# Substitutions in a minibinder against a Patiria miniata C1q domain-containing protein

The target is a C1q domain-containing protein from Patiria miniata, possibly one domain of it.

Target sequence: QGSAAIPGIPGLPGSLGQPGSKGEPGQKGPRGVPGVVGPTGETGVKGQKGEPGETPDDSNQRVAFTVVRTSSSDTSARDDTRLPFQETETLLPGTSFDLETATFTCGVPGTYVFMFSVYKYPGTLTVHLRKNGDAVVGGGSSYSSHNDQVSGSAVVVLQRGDTIYLTMRGKAYSNSNHYTSFSGFLLYPE

Starting binder sequence: MPDFDLKKLDSYLASGNAAKFANAVAEELEKATSRKEIREVGRKVYKLFKKYHPNADEDFKDLD

Modelled complex:
């Protein structure tokens, strides 16, 4: 069980406000971390918690992508093999998804959701979401005489440079943007 | 803050349409104009996501 899916958002704040921080001016001079935790008293945390972030330079904190398979060729693999995607359906500025490697690379540390839905031929298919090579969540289908979907999702905490991608074993179908997709988005920047 | 289209997002999760769900979240993120609004999108999305992924409840601190 590699980096297991984080079952929920830890929240916390959004952590506190700042670790390697400078001795906090008084820490908790600011607030709410909300995220996650709270005391509720909107503590200020003066200048801290949940602190009112100002209007940030927020274009690089809007992270989301959806990639889809549109190849006319199906993908089959006997061993866990990276699942390729051919088109981006959504890619917000600042989101790093490389179609040649089918890999998302984290640029904004934080808590993310990733979701996949992979259409399969009759037979079996296993798909794993991987963080830096370690399986985080997987989906699989036992033998079926019909086409089917294999899906999964996870909430994952990432640091800058972490990579997220799908691997598969079995036979994955490719003929439509709506049938096989992989998405991710940032819930909370750190 | 008025709810962004939570009924649409809920229906995408209920039907398992991950791509439409993620794309709709991206649209709301693009509309956000401040860090506070970005975090509010995250909080609302998490509440919906938690409805369909109950394991998330056990370990996530309550943002409400």
């Amino acid at each position: 069980q590699g980096s297991a899916a984080i079952p929920g958002i830890p929240g916390l704040p959004g952590s506190l406000g700042q670790p390697g921080s400078k001795g906090e001016p008084g820490q908790k001079g600011p607030r709410g971390v909300p995220g996650v935790v709270g005391p509720t008293g909107e503590t200020g945390v003066k200048g801290q918690k949940g602190e009112p972030g100002e209007t940030p330079d927020d274009s690089n904190q809007r992270v989301a992508f959806t990639v889809v398979r549109t190849s006319s060729s199906d993908t089959s693999a006997r061993d866990d093999t990276r699942l390729p995607f051919q088109e981006t359906e959504t890619l917000l500025p600042g989101t790093s998804f490389d179609l040649e490697t089918a890999t998302f690379t984290c640029g904004v540390p934080g808590t993310y959701v990733f979701m996949f839905s992979v259409y399969k031929y009759p037979g079996t298919l296993t798909v794993h979401l991987r963080k830096n090579g370690d399986a985080v969540v997987g989906g699989g289908s036992s033998y079926s005489s019909h086409n089917d979907q294999v899906s999964g999702s996870a909430v994952v905490v990432l640091q800058r440079g972490d990579t997220i991608y799908l691997t598969m074993r079995g036979k994955a179908y490719s003929n439509s943007n709506h049938y096989t997709s992989f998405s991710g988005f940032l819930l909370y920047p750190e | 803050m008025p709810d962004f289209d939570l009924k649409k997002l809920d229906s995408y999760l209920a039907s398992g349409n991950a791509a439409k769900f993620a794309n709709a979240v991206a649209e709301e993120l693009e509309k956000a104009t401040s860090r506070k609004e970005i975090r509010e999108v995250g909080r609302k999305v998490y509440k919906l996501f938690k409805k369909y992924h109950p394991n998330a409840d056990e370990d996530f601190k309550d943002l409400d």

Every structure and effect on binding described here comes from computation, not experiment.

## L63F

L63F makes the binder more likely to bind, by the model, and this variant becomes the working design. L63, in the binder's C-terminal loop, packs against the target's Y188. The binding pose shifts with the larger, aromatic F63, which only grazes the target's A135 and V136. Such light contact does not readily explain the gain.

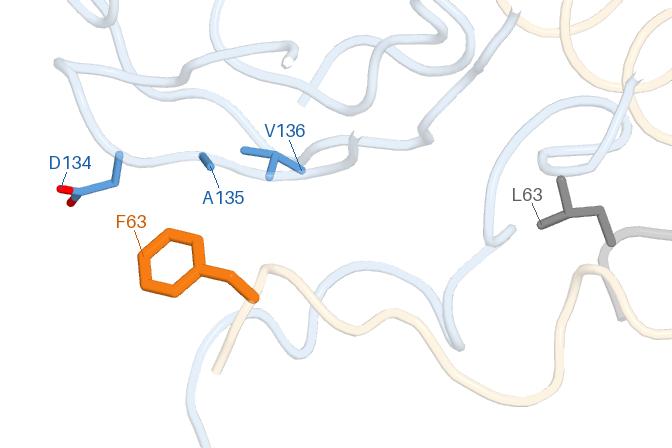
L63F near the target's D134, A135 and V136, with the old side chain gray, the new one orange and target residues blue. Here and below, any dashes link polar atoms that lie close in one sampled model; the text counts only contacts that most of the models share.

## D57P

With D57P, the predicted chance of binding is about the same, so D57 stays. This binder loop aspartate has no steady contact with the target. In a shifted pose, proline rests against the target's L16, while binder F60 gains packing on the target's L187 and Y188. These nonpolar contacts bring no net benefit.

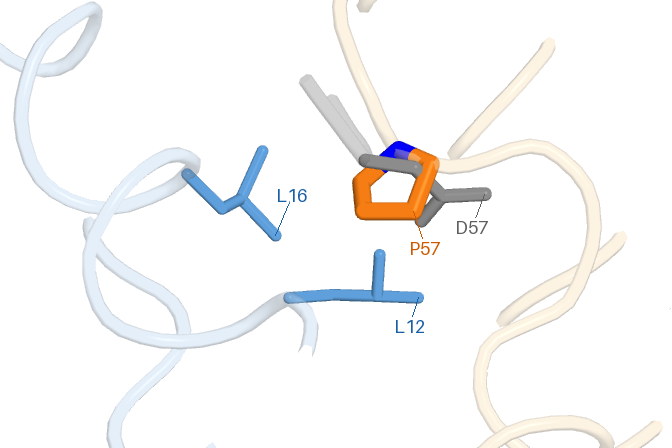
D57P with the target's L12 and L16, the old binder laid onto the new pose.

## A22Y

The model rates A22Y far less likely to bind, and it is dropped. A22, on the binder's helix 2, packs against the target's F185, whereas the tyrosine variant has no reliable pose. A methyl group probably lets the helix lie close to that ring, leaving no room for a second one.

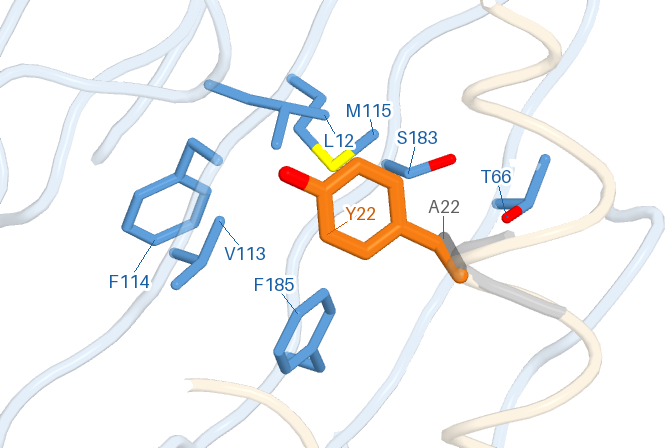
A22Y laid onto the earlier design's pose, with target residues including T66, M115 and F185.

## N55S

N55S leaves the binder less likely to bind in the model, so N55 is retained. Neither side chain at this binder loop position touches the target steadily. The pose moves, and binder F63 even gains packing on the target's L187 and Y188. The contacts do not account for the decline.

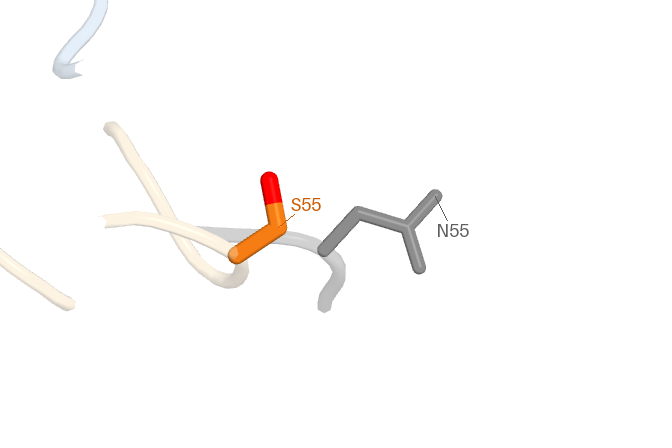
N55S, with no target residue close enough to be drawn.

## G42V

Binding is predicted to be far less likely with G42V, which is discarded. G42, on the binder's helix 3, lightly brushes the target's L187 and Y188. With valine, the model cannot place the binder with confidence. Glycine's lack of a side chain may allow a close approach that a branched residue obstructs.

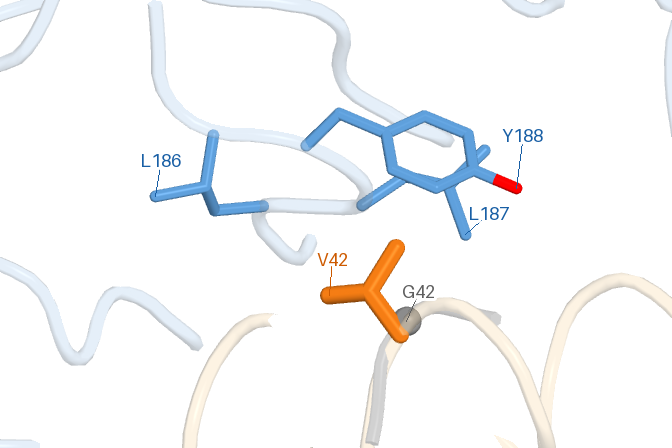
G42V laid onto the earlier design's pose, beside the target's L186, L187 and Y188.

## R35E and D62E

Together, R35E and D62E give a variant that is more likely to bind, by the model, and both are carried forward. R35, on binder helix 3, hydrogen-bonds to the target's Q61 and the backbone of its E190, and uses its own backbone to bond with the target's D58. E35 reverses the charge and simply packs on Q61. Binder loop position 62 has no steady target contact before or after.

As the pose adjusts, binder D57 meets the target's V155 and binder F60 meets its T111. This packing may outweigh the lost hydrogen bonds, but neither substitution can be credited alone.

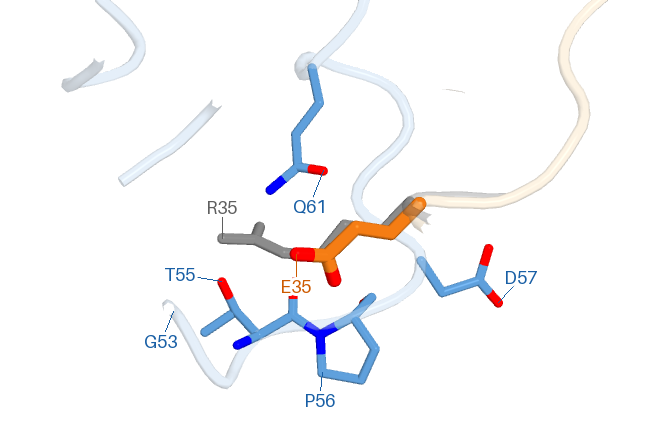
R35E with target residues including P56, D57 and Q61, the old binder laid onto the new pose.

## E58N

The E58N variant is again more likely to bind, the model predicts, and becomes the working design. Binder loop residue E58 has no steady partner, while N58 lightly touches the target's V136, A154 and V155. In the altered pose, binder H53 and A56 pack on the target's M115 and A154, respectively, although binder F60 leaves the target's T111. Removing a charge plausibly helps the loop settle against these nonpolar strand residues.

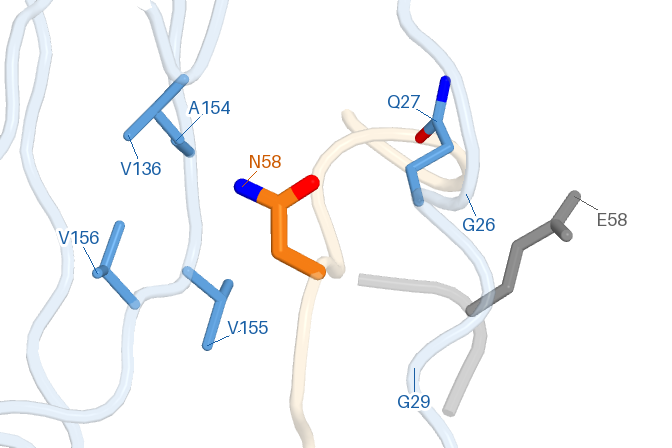
E58N with target residues including V136, A154 and V155, the old binder laid onto the new pose.

## D59E

D59E makes little difference to the modelled likelihood of binding and is not kept. Binder loop residue D59 skims the target's V155 and V157. The longer glutamate, with the same charge, loses that contact, while the pose shifts and binder F60 packs on V155. The exchange may simply balance out.

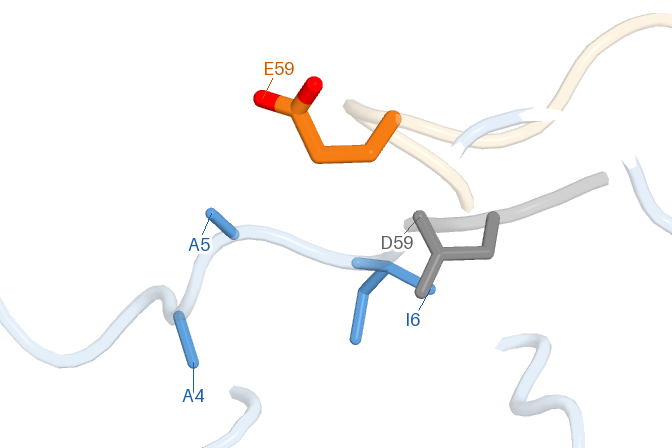
D59E with the target's A4, A5 and I6, the old binder laid onto the new pose.

## A32H

By the model, A32H is about as likely to bind as the working design, which stays unchanged. Position 32, in the loop between binder helices 2 and 3, hydrogen-bonds to the target's R62 through its backbone, and histidine does the same. The pose shifts and binder L29 loses its own backbone bond to R62, at no evident cost.

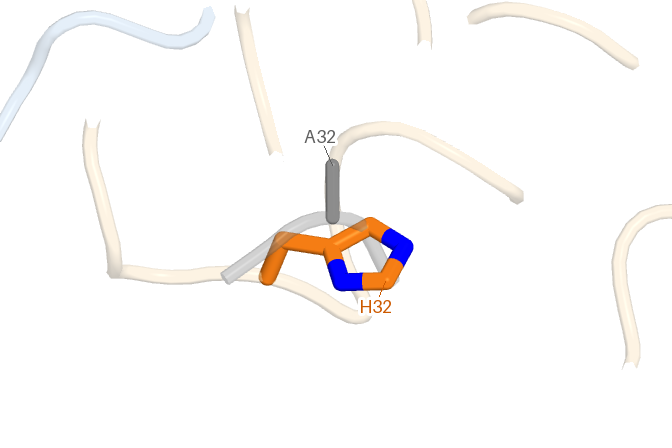
A32H, with no target residue near enough to be shown.

## F21M

F21M is far less likely to bind, according to the model, so phenylalanine remains. F21, on binder helix 2, packs against both M115 and F185 of the target, but methionine reaches only M115. The pose changes, and binder H53 and A56 lose their packing on the target's M115 and A154. A flexible chain seems unable to replace a broad ring spanning two hydrophobic residues.

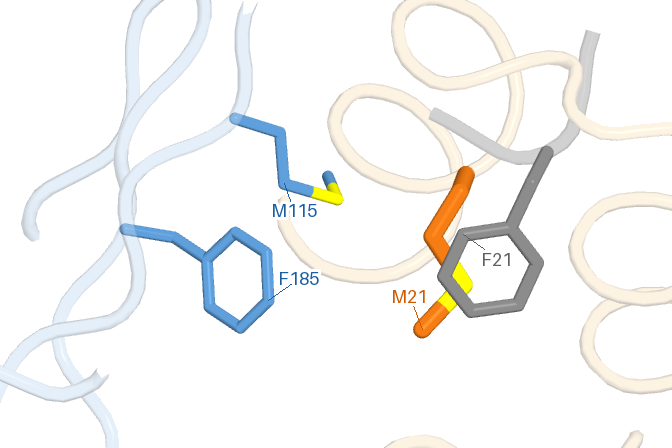
F21M beside the target's M115 and F185.

## A26R

A26R makes predicted binding far less likely and is set aside. A26, on binder helix 2, sits against the target's L92, and no dependable pose emerges with arginine. A long, charged side chain probably fits poorly in this close nonpolar contact, and the target's nearby R62 might repel it.

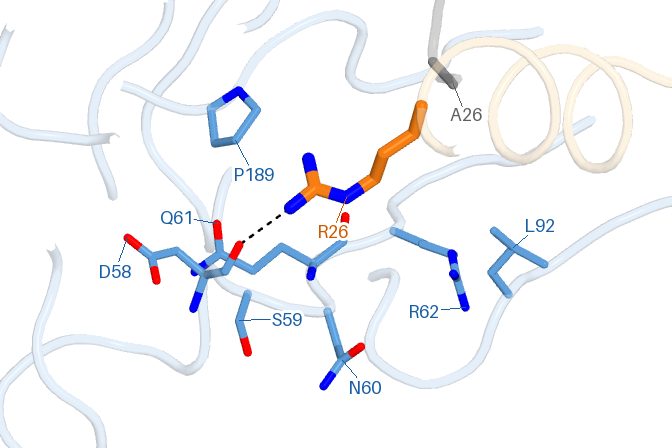
A26R with target residues including Q61, R62, L92 and P189.

## D57P on the updated design

This time D57P makes the binder more likely to bind, by the model, and it joins the working design. Binder D57 now just brushes the target's V155. In the new pose, P57 packs on the target's V137 and A154 and forms a backbone-to-backbone hydrogen bond with V155. Binder N58 also packs on V155, and binder F60 on the target's T111 and Y188, though binder A56 leaves A154.

Proline removes a charge and restricts the backbone, which may hold the loop along the target strand. Its earlier neutral result suggests that the benefit depends on one or more of the intervening substitutions, R35E, D62E and E58N.

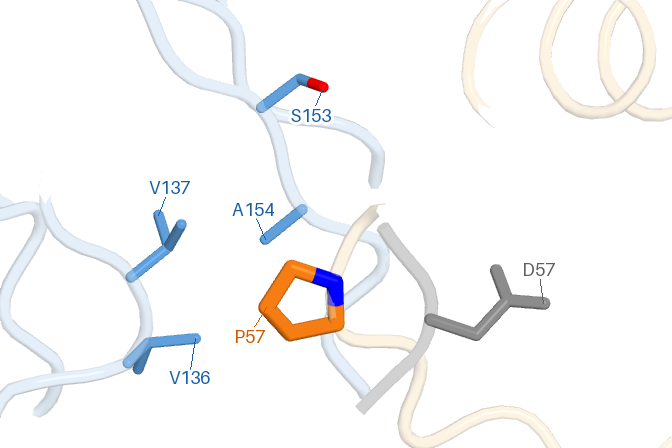
D57P with the target's V136, V137, S153 and A154, the old binder laid onto the new pose.

## F21M on the updated design

With P57 in place, F21M is still far less likely to bind in the model and is again rejected. Methionine loses the target's F185 and only grazes its M115. The shifted binder also loses N23's hydrogen bond to the target's E89, and the packing of Y46 and F49 on the target's V155 and M115. New contacts from binder R39 and F63 to the target's Y188 do not compensate, suggesting that the F21 ring helps seat both helices.

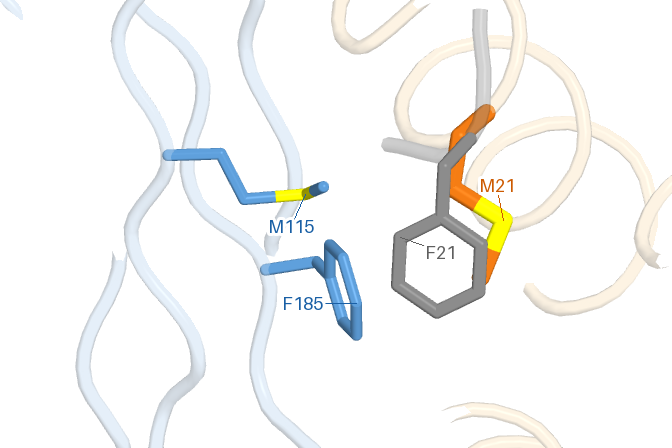
F21M in the updated design, with the target's M115 and F185.

## A18Y and N58K

The model finds the combination of A18Y and N58K far less likely to bind, and neither is retained. On binder helix 2, Y18 packs on the target's M115 as A18 does. In the loop, K58 loses N58's contact with the target's V155. The pose shifts, separating binder I38, Y46 and H53 from the target's P189, V155 and M115, respectively, while binder F63 gains the target's Y188. Bulk at 18, charge at 58, or both could be responsible.

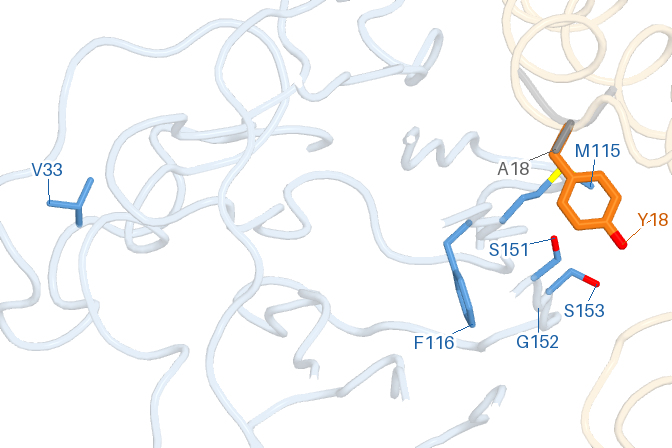
A18Y with target residues including M115, F116 and S153.

## A32E

With A32E, the binder is less likely to bind, by the model, so alanine stays. The pose moves, but binder E32 preserves the backbone hydrogen bond to the target's R62. Since histidine is tolerated here, size alone is an unlikely cause, and the contacts leave the loss unexplained.

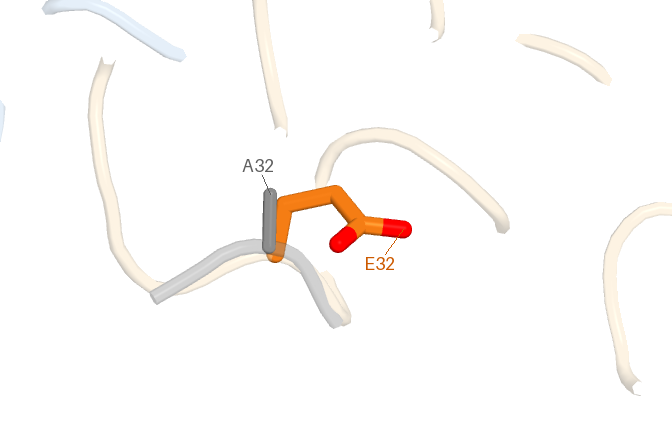
A32E, with no target residue within drawing distance.

## V25D

The V25D variant is predicted to be far less likely to bind and goes no further. V25, on binder helix 2, packs against the target's F185; with aspartate, the pose becomes uncertain. Burying a carboxylate against an aromatic face would strip away its water without supplying a polar partner, a plausible reason for the loss.

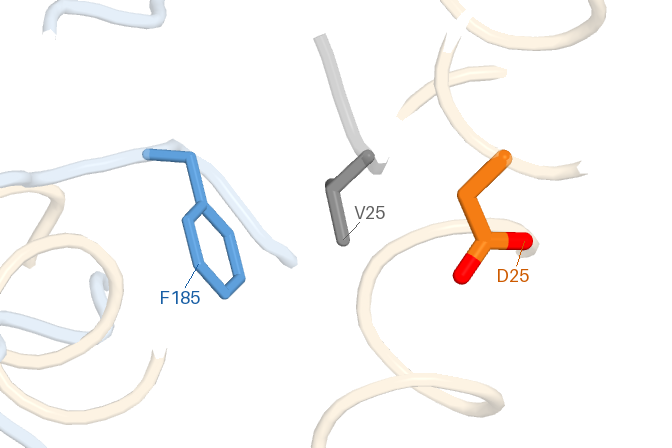
V25D laid onto the earlier design's pose, next to the target's F185.

## E30L

E30L leaves the modelled prospect of binding essentially unchanged and is not adopted. Both glutamate and leucine at this position on binder helix 2 pack on the target's L92, and a pose shift adds packing between binder L29 and the target's R62. Glutamate's methylene groups may already supply enough nonpolar contact.

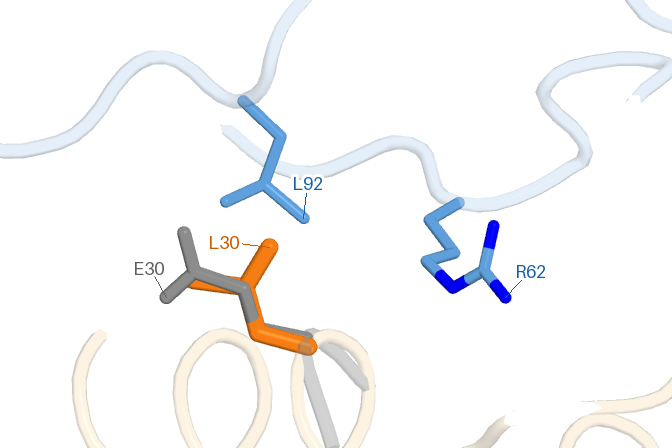
E30L with the target's R62 and L92, the old binder laid onto the new pose.

## The final design

The best design carries R35E, D57P, E58N, D62E and L63F. By the model, it is far more likely to bind than the starting binder, and its interface is predicted with confidence.

Final binder sequence: MPDFDLKKLDSYLASGNAAKFANAVAEELEKATSEKEIREVGRKVYKLFKKYHPNAPNDFKEFD

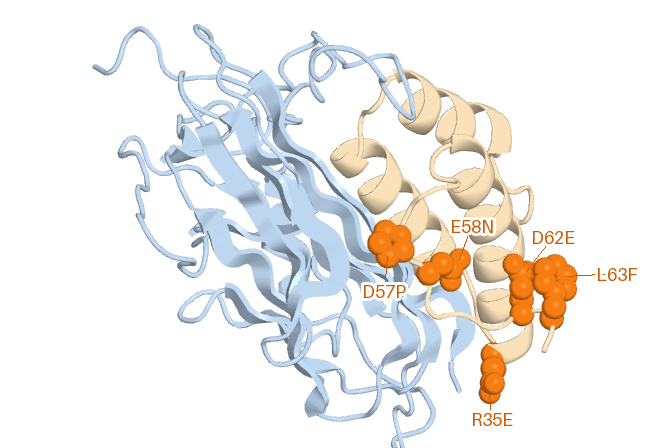
The final complex, with the target pale blue, the binder pale orange and the substituted side chains as orange spheres.

## What this target wants from a binder

The predictions favor close hydrophobic packing on the target's strands around M115, V155, F185 and L187. Binder positions 21, 22 and 25 all meet F185, and they favor an aromatic ring, a small side chain and a nonpolar side chain, respectively. Binder V45, Y46 and F49 cover the adjoining surface, while N23, R39 and H53 supply hydrogen bonds, though none of these was varied.

Along the target's V137, A154 and V155, the model prefers an uncharged pair in the binder's loop, P57 and N58, with backbone hydrogen bonds from P57 and D59 to V155. Proline helps only in the later sequence context. Binder position 30 accepts glutamate or leucine, and position 32 accepts alanine or histidine.

The predictions argue most strongly against enlarging A22, A26 or G42, putting a charge at 25, replacing the ring at 21, or combining Y18 with K58. They also disfavor S55 and E32, so even side chains without a steady target contact can matter.